Scientist: The starting design is an antibody Fv against a bacterial toxin.

Target: MRNKRIEFNTEKNDWLKKERGISFEEVIRAIESEAGLLDDVQHSLHKHQHVFVINMRGYAYNVPYVEDEEKIFLKTAYPSRKAKKIYKLK

Starting design: VH: EVQLVQSGAEVKKPGSSVKVSCKASGYTFTRSIMNWVRQAPGQGLEWMGEILLRSGVTFYAQKFQGRVTITADKSTSTAYMELSSLRSEDTAVYYCARISTKGPNLWHLDYWGQGTTVTVSS VL: DIQMTQSPSSLSASVGDRVTITCRISENAGNMLAWYQQKPGKAPKLLIYAADNLEDGVPSRFSGSGSGTDFTLTISSLQPEDFATYYCQHMLGAVLTFGQGTKLEIK

Predicted structure:
Amino acid sequence: MRNKRIEFNTEKNDWLKKERGISFEEVIRAIESEAGLLDDVQHSLHKHQHVFVINMRGYAYNVPYVEDEEKIFLKTAYPSRKAKKIYKLK
Amino acid sequence: EVQLVQSGAEVKKPGSSVKVSCKASGYTFTRSIMNWVRQAPGQGLEWMGEILLRSGVTFYAQKFQGRVTITADKSTSTAYMELSSLRSEDTAVYYCARISTKGPNLWHLDYWGQGTTVTVSS
Amino acid sequence: DIQMTQSPSSLSASVGDRVTITCRISENAGNMLAWYQQKPGKAPKLLIYAADNLEDGVPSRFSGSGSGTDFTLTISSLQPEDFATYYCQHMLGAVLTFGQGTKLEIK
Repeated sequence: MRNKRIEFNTEKNDWLKKERGISFEEVIRAIESEAGLLDDVQHSLHKHQHVFVINMRGYAYNVPYVEDEEKIFLKTAYPSRKAKKIYKLK
Repeated sequence: EVQLVQSGAEVKKPGSSVKVSCKASGYTFTRSIMNWVRQAPGQGLEWMGEILLRSGVTFYAQKFQGRVTITADKSTSTAYMELSSLRSEDTAVYYCARISTKGPNLWHLDYWGQGTTVTVSS
Repeated sequence: DIQMTQSPSSLSASVGDRVTITCRISENAGNMLAWYQQKPGKAPKLLIYAADNLEDGVPSRFSGSGSGTDFTLTISSLQPEDFATYYCQHMLGAVLTFGQGTKLEIK
């Protein structure tokens, strides 16, 4: 895990809490824990973006992010049935 | 062996602040999450907040937002909790406790400090 | 707002009894529930994590079950050292929540 600070949009976070029952705070705990971070891959469509793949509550989530020299900015988080199968979560 | 050793008991006046320390040993300090939980006399457990020790990111319970500050010193493997504007209802035992490092989906507190009694009285 | 309710709030039982304590959570928790034991003057001690996993060093008479909203801690044959207060704990949105506790007294 990089030593950079992690930031996010607070309005997006409010939306995630309301619409998906998750939060960036929980995402950050997963990214920062050795057991919660499954992978860190380049975004398939937006080559300048990366995706954290995390285990959160036993389910896989994709977390697109961008990065500069000082920070990591989380864009969103969504569940992924494909990632759950790939990383064999139960 | 994992150990969390807390600073000694404190007696404080209303309006002052207290800073409790929690020194960790027996594991890689920066790979875990340190939590603070308090317990008023005769009452249940009350979560106050946590610090992600690798990054320094903190999360606080809404009740304590604005009054609690959780910090850490990586060089000494020590976490701190500071509670300001103390009131008599802040009289409690304050515990540090770490999140388990055993696997994914573990959000439980596997090791706890011995507790620090803070008494707030005039 | 997550509501966590333990039942009963207190109970008395005899050595050798089977004891059951329940924890109900207002939202689906999956298996993200832990149980703790606390003796007077001592820090809480983890018993069960992820609903049904026994922590190392905890006697096998303790067991956990349940998923979703209803969880149970069972002591199969109560021992004198088991009188204590028991707490369930859940996490949602990086907020840890404890049940109100269940005080177990030996008759």

How does it sit?

Colleague: It has no reliably predicted position on the toxin. Every structure and outcome here is computed, and none is measured. Residues are numbered sequentially along each chain, and those marked heavy or light are the antibody's.

Scientist: What does heavy L52->R/I99->A do?

Colleague: These lie in CDR-H2 and CDR-H3, with no known contacts. Predicted binding is weaker. The mutant is also unplaced, so contacts can't explain why.

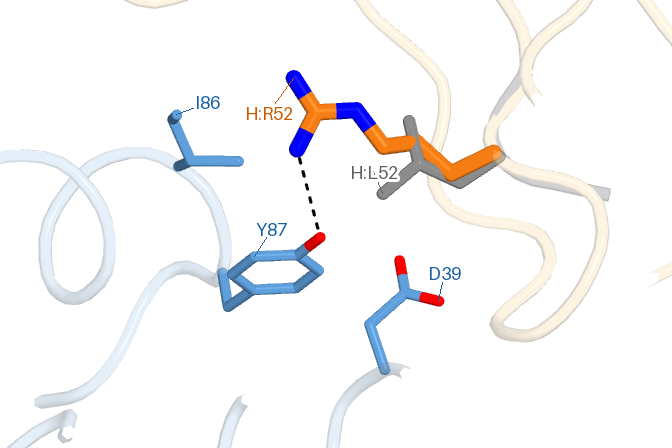
Heavy L52->R near target D39, I86 and Y87, with the old binder laid onto the new pose; close-ups show old side chains gray, new ones orange and target residues blue. These views use one predicted model apiece and draw its polar contacts as dashes; the text counts only contacts that most of the models share.

Scientist: And heavy R31->T/S55->P/I99->V/P104->R?

Colleague: They span all three heavy CDRs, again without defined partners. The set is predicted to destabilize the complex. No dependable pose emerges, and no single mutation can be blamed.

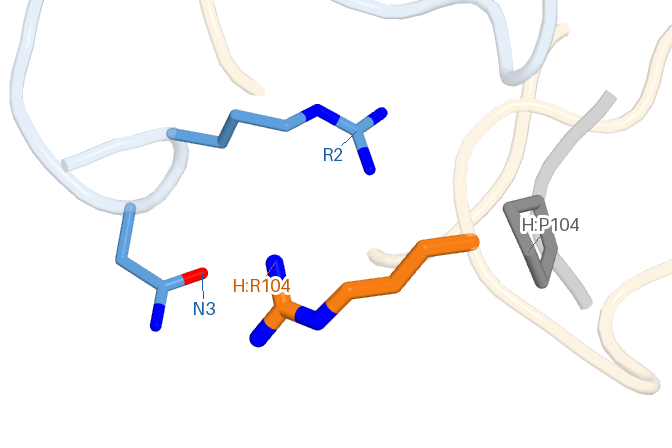
Heavy P104->R near target R2 and N3, with the old binder laid onto the new pose.

Scientist: What about heavy L52->R alone?

Colleague: The leucine has no established partner. Predicted affinity decreases, and the placement stays uncertain. A long, charged side chain may be a poor substitute here.

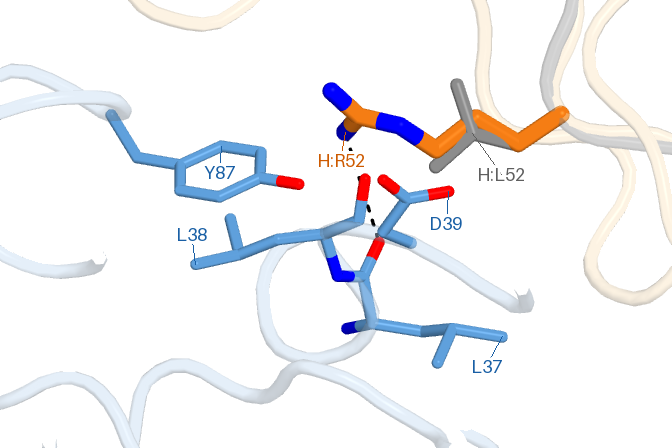
Heavy L52->R near target L37, L38, D39 and Y87, with the old binder laid onto the new pose.

Scientist: And a small residue there, heavy L52->S?

Colleague: Replacing the same leucine gives a predicted loss, still without a settled pose. Since arginine and serine both fall short, leucine's hydrophobic bulk probably matters.

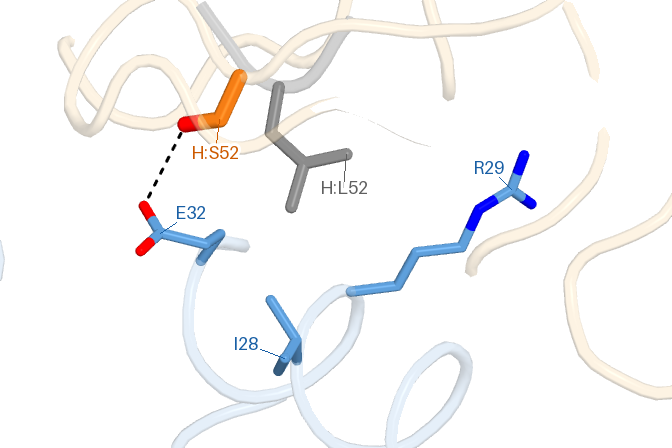
Heavy L52->S with target I28, R29 and E32.

Scientist: How does heavy K102->A fare?

Colleague: This CDR-H3 lysine has no assignable contacts. Predicted binding is stronger, and the mutant becomes the current lead. The antibody now takes a definite position, with the alanine grazing target A35. So light a touch explains little, but removing a long, charged side chain may let the loop settle.

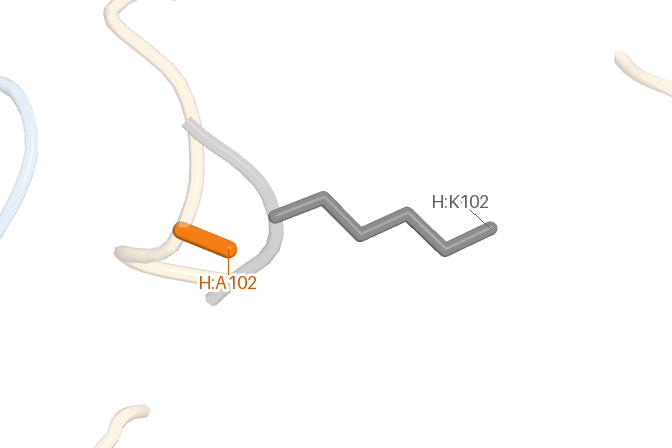
Heavy K102->A, with no target residue close enough to be drawn.

Scientist: What about heavy L106->P?

Colleague: This CDR-H3 leucine rests against target R29 and hydrogen-bonds to it through its backbone. Predicted affinity is essentially unchanged, so the leucine stays. Proline keeps both contacts and adds target S33, but losses perhaps offset that: heavy L52 leaves target R29, heavy R54 loses its bond to target E32, and light M91 leaves target E26.

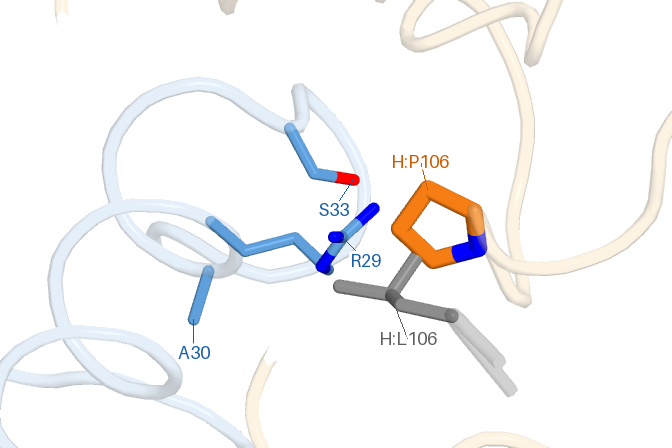
Heavy L106->P with target R29, A30 and S33.

Scientist: And heavy I33->V?

Colleague: That CDR-H1 isoleucine only brushes target R29. The mutant is expected to be a much weaker binder, and it loses its defined pose. The faint contact doesn't account for this; the extra methyl group may support neighboring loops.

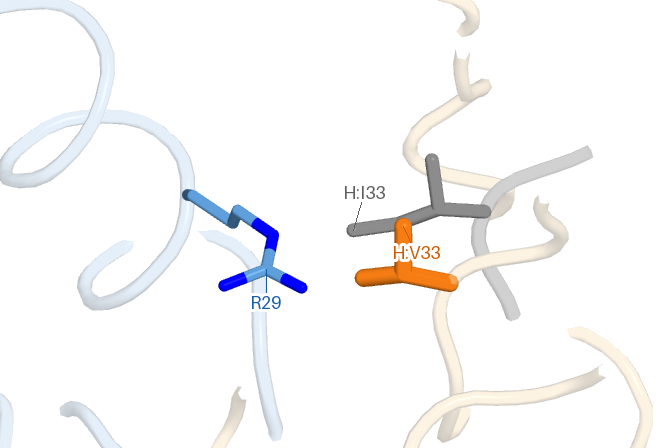
Heavy I33->V with target R29.

Scientist: What does heavy L106->N do?

Colleague: It replaces the leucine that packs and bonds with target R29. The change is predicted to destabilize the complex, and the pose becomes uncertain. With proline tolerated, this spot seems to prefer a nonpolar side chain.

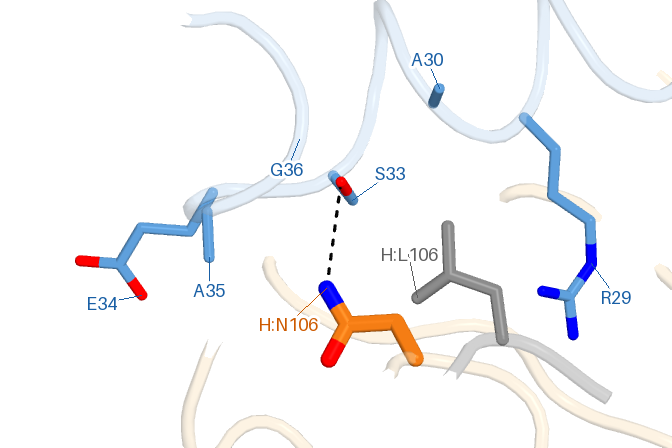
Heavy L106->N with target R29, A30, S33, E34, A35 and G36.

Scientist: Take heavy L53->D/L106->P with light G93->Y/A94->G.

Colleague: Heavy L53 has no lasting contact, and heavy L106 meets target R29. In CDR-L3, light G93 skims target S23, E25 and E26, while light A94 rests on E25. Predicted affinity increases, and all four enter the current lead.

The tyrosine lies across target K17, G21, I22 and S23, with a backbone bond to S23. The proline holds target R29, the aspartate finds no partner, and the new glycine makes only glancing contacts. Heavy R31, heavy L52 and light M91 each lose a packing contact. The ring's broad footprint may drive the gain, though this mutant can't isolate it.

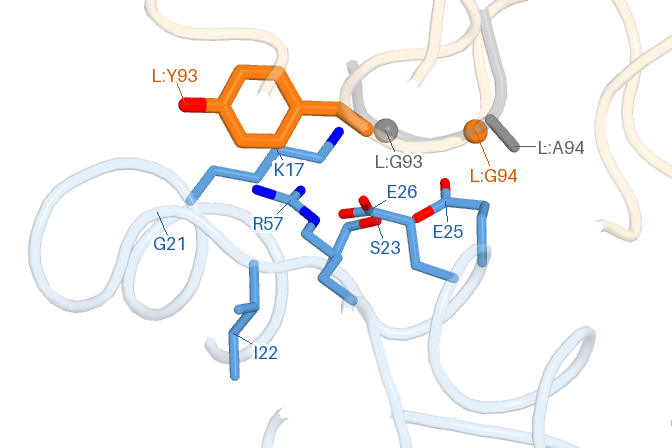
Light G93->Y/A94->G with target K17, G21, I22, S23, E25, E26 and R57.

Scientist: And light G30->D?

Colleague: This CDR-L1 glycine has no consistent partner. Predicted binding is about the same, so it isn't adopted. The aspartate forms a salt bridge with target R57, whose benefit may be cancelled by the cost of shedding water.

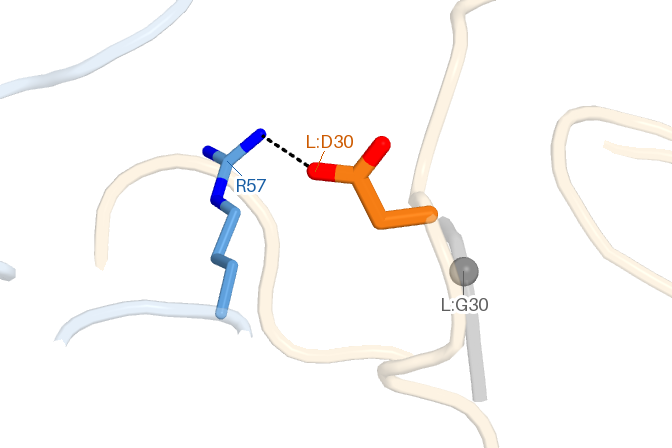
Light G30->D with target R57.

Scientist: What about going back with light G94->A?

Colleague: The glycine just skirts target S23, E25, E26 and R29. The reversal is predicted to stabilize the complex and is kept. Alanine packs against target E25 and E26, and its methyl may also steady the loop.

The interface shifts too. Heavy V57 reaches target E32, heavy F59 reaches target R29, and the backbone of light Y93 bonds to target E26. Heavy I33, S55 and T101 lose contacts with target R29, E32 and E34, respectively.

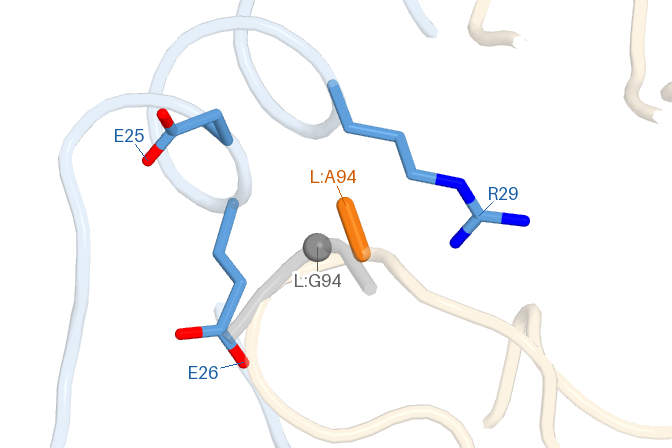
Light G94->A with target E25, E26 and R29.

Scientist: How about light Y93->K?

Colleague: The tyrosine covers target K17, G21, I22 and S23, and its backbone bonds to target E26. There is a large predicted loss, and no trustworthy pose remains. Lysine lacks the flat ring and probably brings positive charge too near target K17.

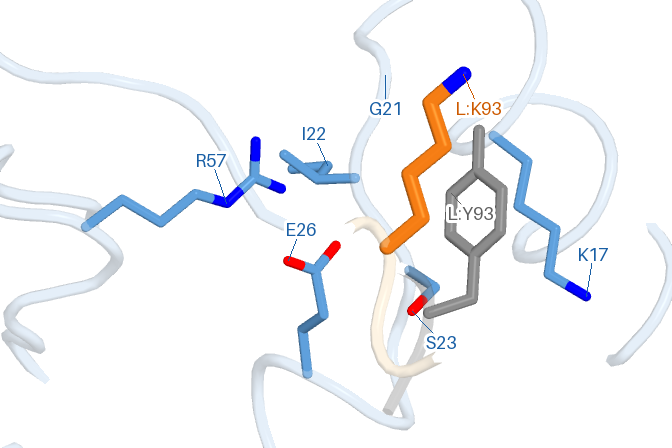
Light Y93->K with target K17, G21, I22, S23, E26 and R57.

Scientist: And heavy F59->W?

Colleague: This CDR-H2 phenylalanine leans on target I28 and R29 in a helix. The mutant is expected to be a weaker binder. Tryptophan keeps both and adds target E25, but heavy V57 leaves target E32 and light Y93 loses its bond to target E26. The larger ring may nudge the helix out of place.

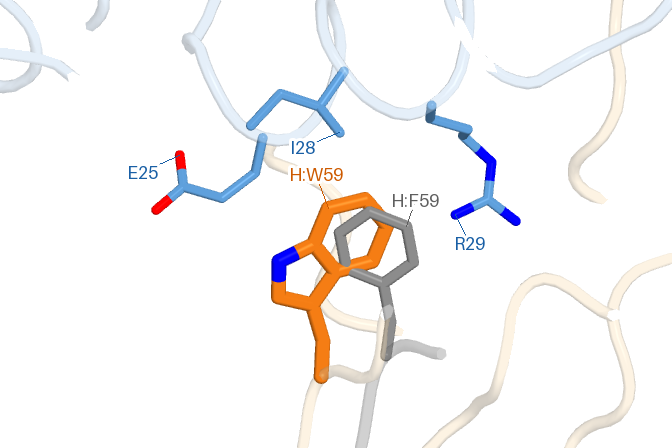
Heavy F59->W with target E25, I28 and R29.

Scientist: What does light G30->D do on the current lead?

Colleague: The glycine still lacks a steady partner. This time predicted affinity increases, and the aspartate is carried forward. It forms the same salt bridge with target R57. Only light A94 distinguishes the two backgrounds, so the bridge's value may depend on how the light chain is seated.

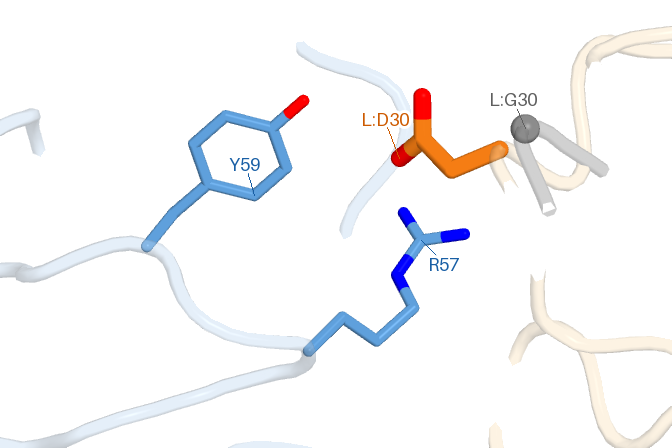
Light G30->D with target R57 and Y59.

Scientist: And heavy D53->L with light N31->D?

Colleague: Neither old residue, in CDR-H2 or CDR-L1, holds a contact. The pair gives a predicted gain and joins the current lead. The backbones of heavy L53 and R54 now bond to target E32, heavy I33 packs against it, and heavy L52 meets target I28. Light D31 has no stable partner. Removing a negative charge near target E32 plausibly helps, but the two mutations aren't separated.

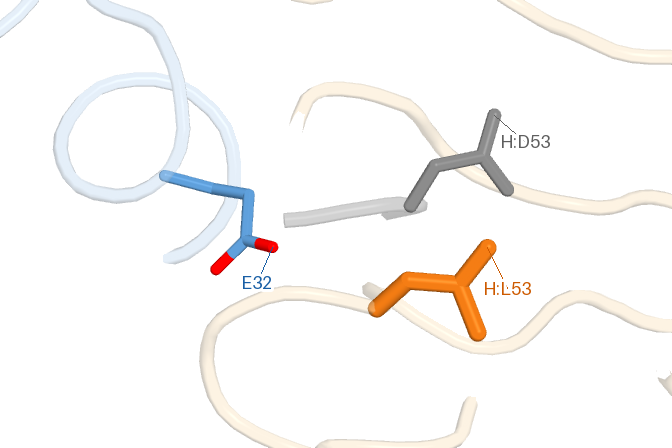
Heavy D53->L with target E32.

Scientist: What about heavy L53->K/F59->L/A102->G with light Y93->K?

Colleague: Heavy L53 bonds to target E32, heavy F59 covers target E25, I28 and R29, and heavy A102 grazes target E34. Light Y93 has its usual contacts, from target K17 to E26. Predicted binding is far weaker, with no clear pose. Light Y93->K was very costly alone and may suffice to explain this, so the others can't be judged.

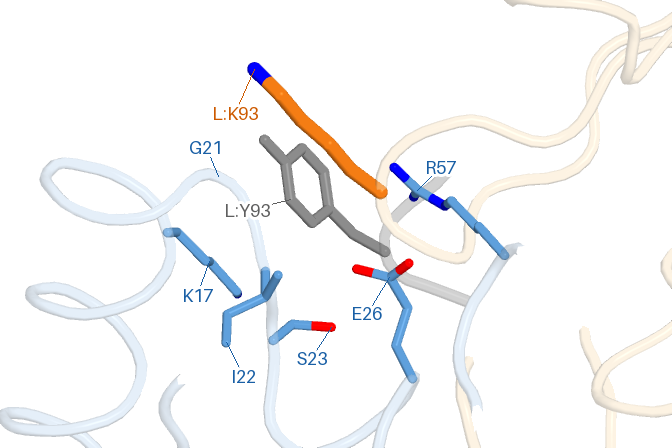
Light Y93->K with target K17, G21, I22, S23, E26 and R57.

Scientist: And heavy R54->V?

Colleague: This CDR-H2 arginine bonds to the backbone of target I31, lies against target E32 and bonds to it through its own backbone. Predicted affinity decreases. Valine scarcely reaches E32, and heavy I33, L52 and L53 lose their recently gained contacts. Arginine's reach and hydrogen bonding likely anchor the loop.

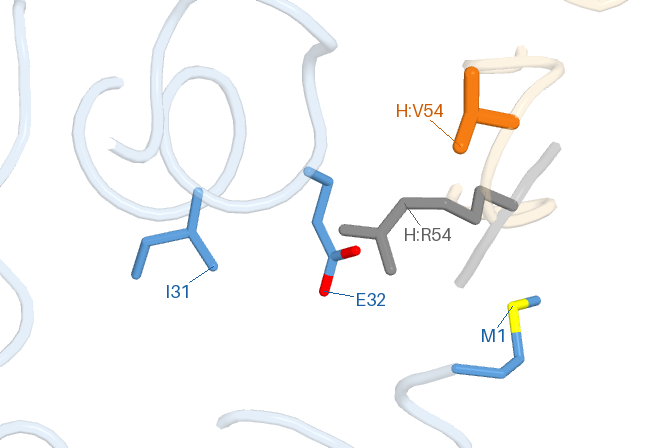
Heavy R54->V with target M1, I31 and E32.

Scientist: How does heavy P104->I fare?

Colleague: This CDR-H3 proline sits at the fringe of target A35. The outcome is a predicted loss. Yet isoleucine packs against target A35 and N55, and heavy N105 reaches target R57. The contacts don't explain the result; proline's rigidity may matter more.

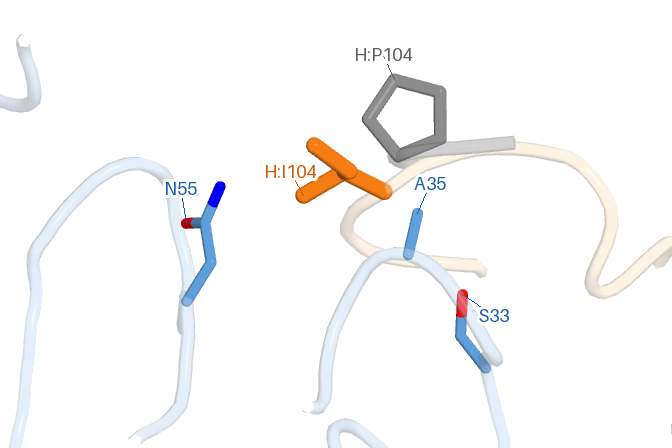
Heavy P104->I with target S33, A35 and N55.

Scientist: Which design comes out best overall?

Colleague: The one with heavy K102->A/L106->P and light G30->D/N31->D/G93->Y. It has a confidently modelled interface and is expected to be a much stronger binder than the start.

Final design: VH: EVQLVQSGAEVKKPGSSVKVSCKASGYTFTRSIMNWVRQAPGQGLEWMGEILLRSGVTFYAQKFQGRVTITADKSTSTAYMELSSLRSEDTAVYYCARISTAGPNPWHLDYWGQGTTVTVSS VL: DIQMTQSPSSLSASVGDRVTITCRISENADDMLAWYQQKPGKAPKLLIYAADNLEDGVPSRFSGSGSGTDFTLTISSLQPEDFATYYCQHMLYAVLTFGQGTKLEIK

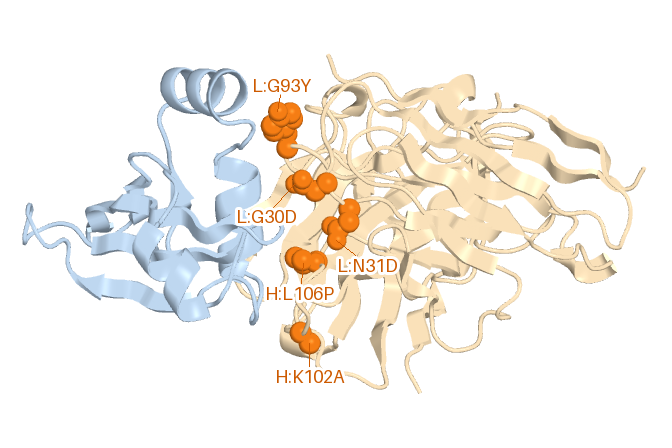
The whole final complex, target pale blue and binder pale orange, with side chains that differ from the start as orange spheres.

Scientist: So what does this target want?

Colleague: The predictions favor nonpolar packing along its helix from E25 to E32, supplied by heavy I33, L52, V57 and F59 and light M91 and A94. Target R29 also takes a salt bridge from heavy E50 and a backbone bond from heavy P106. Target I31 and E32 accept hydrogen bonds from heavy L53, R54 and S55, with arginine preferred over valine at heavy 54.

On one flank, the favored arrangement has a tyrosine at light 93 over target K17 and G21 to S23, and an aspartate at light 30 facing target R57. On the other, heavy R31 and T101 hold target E34, with a small residue at heavy 102 and proline at heavy 104.

The predictions argue against arginine or serine at heavy 52, asparagine at heavy 106, valine at heavy 33, tryptophan at heavy 59, lysine at light 93 and glycine at light 94. They also warn against judging by added contacts alone, since a larger side chain can touch more of the target while predicted binding weakens.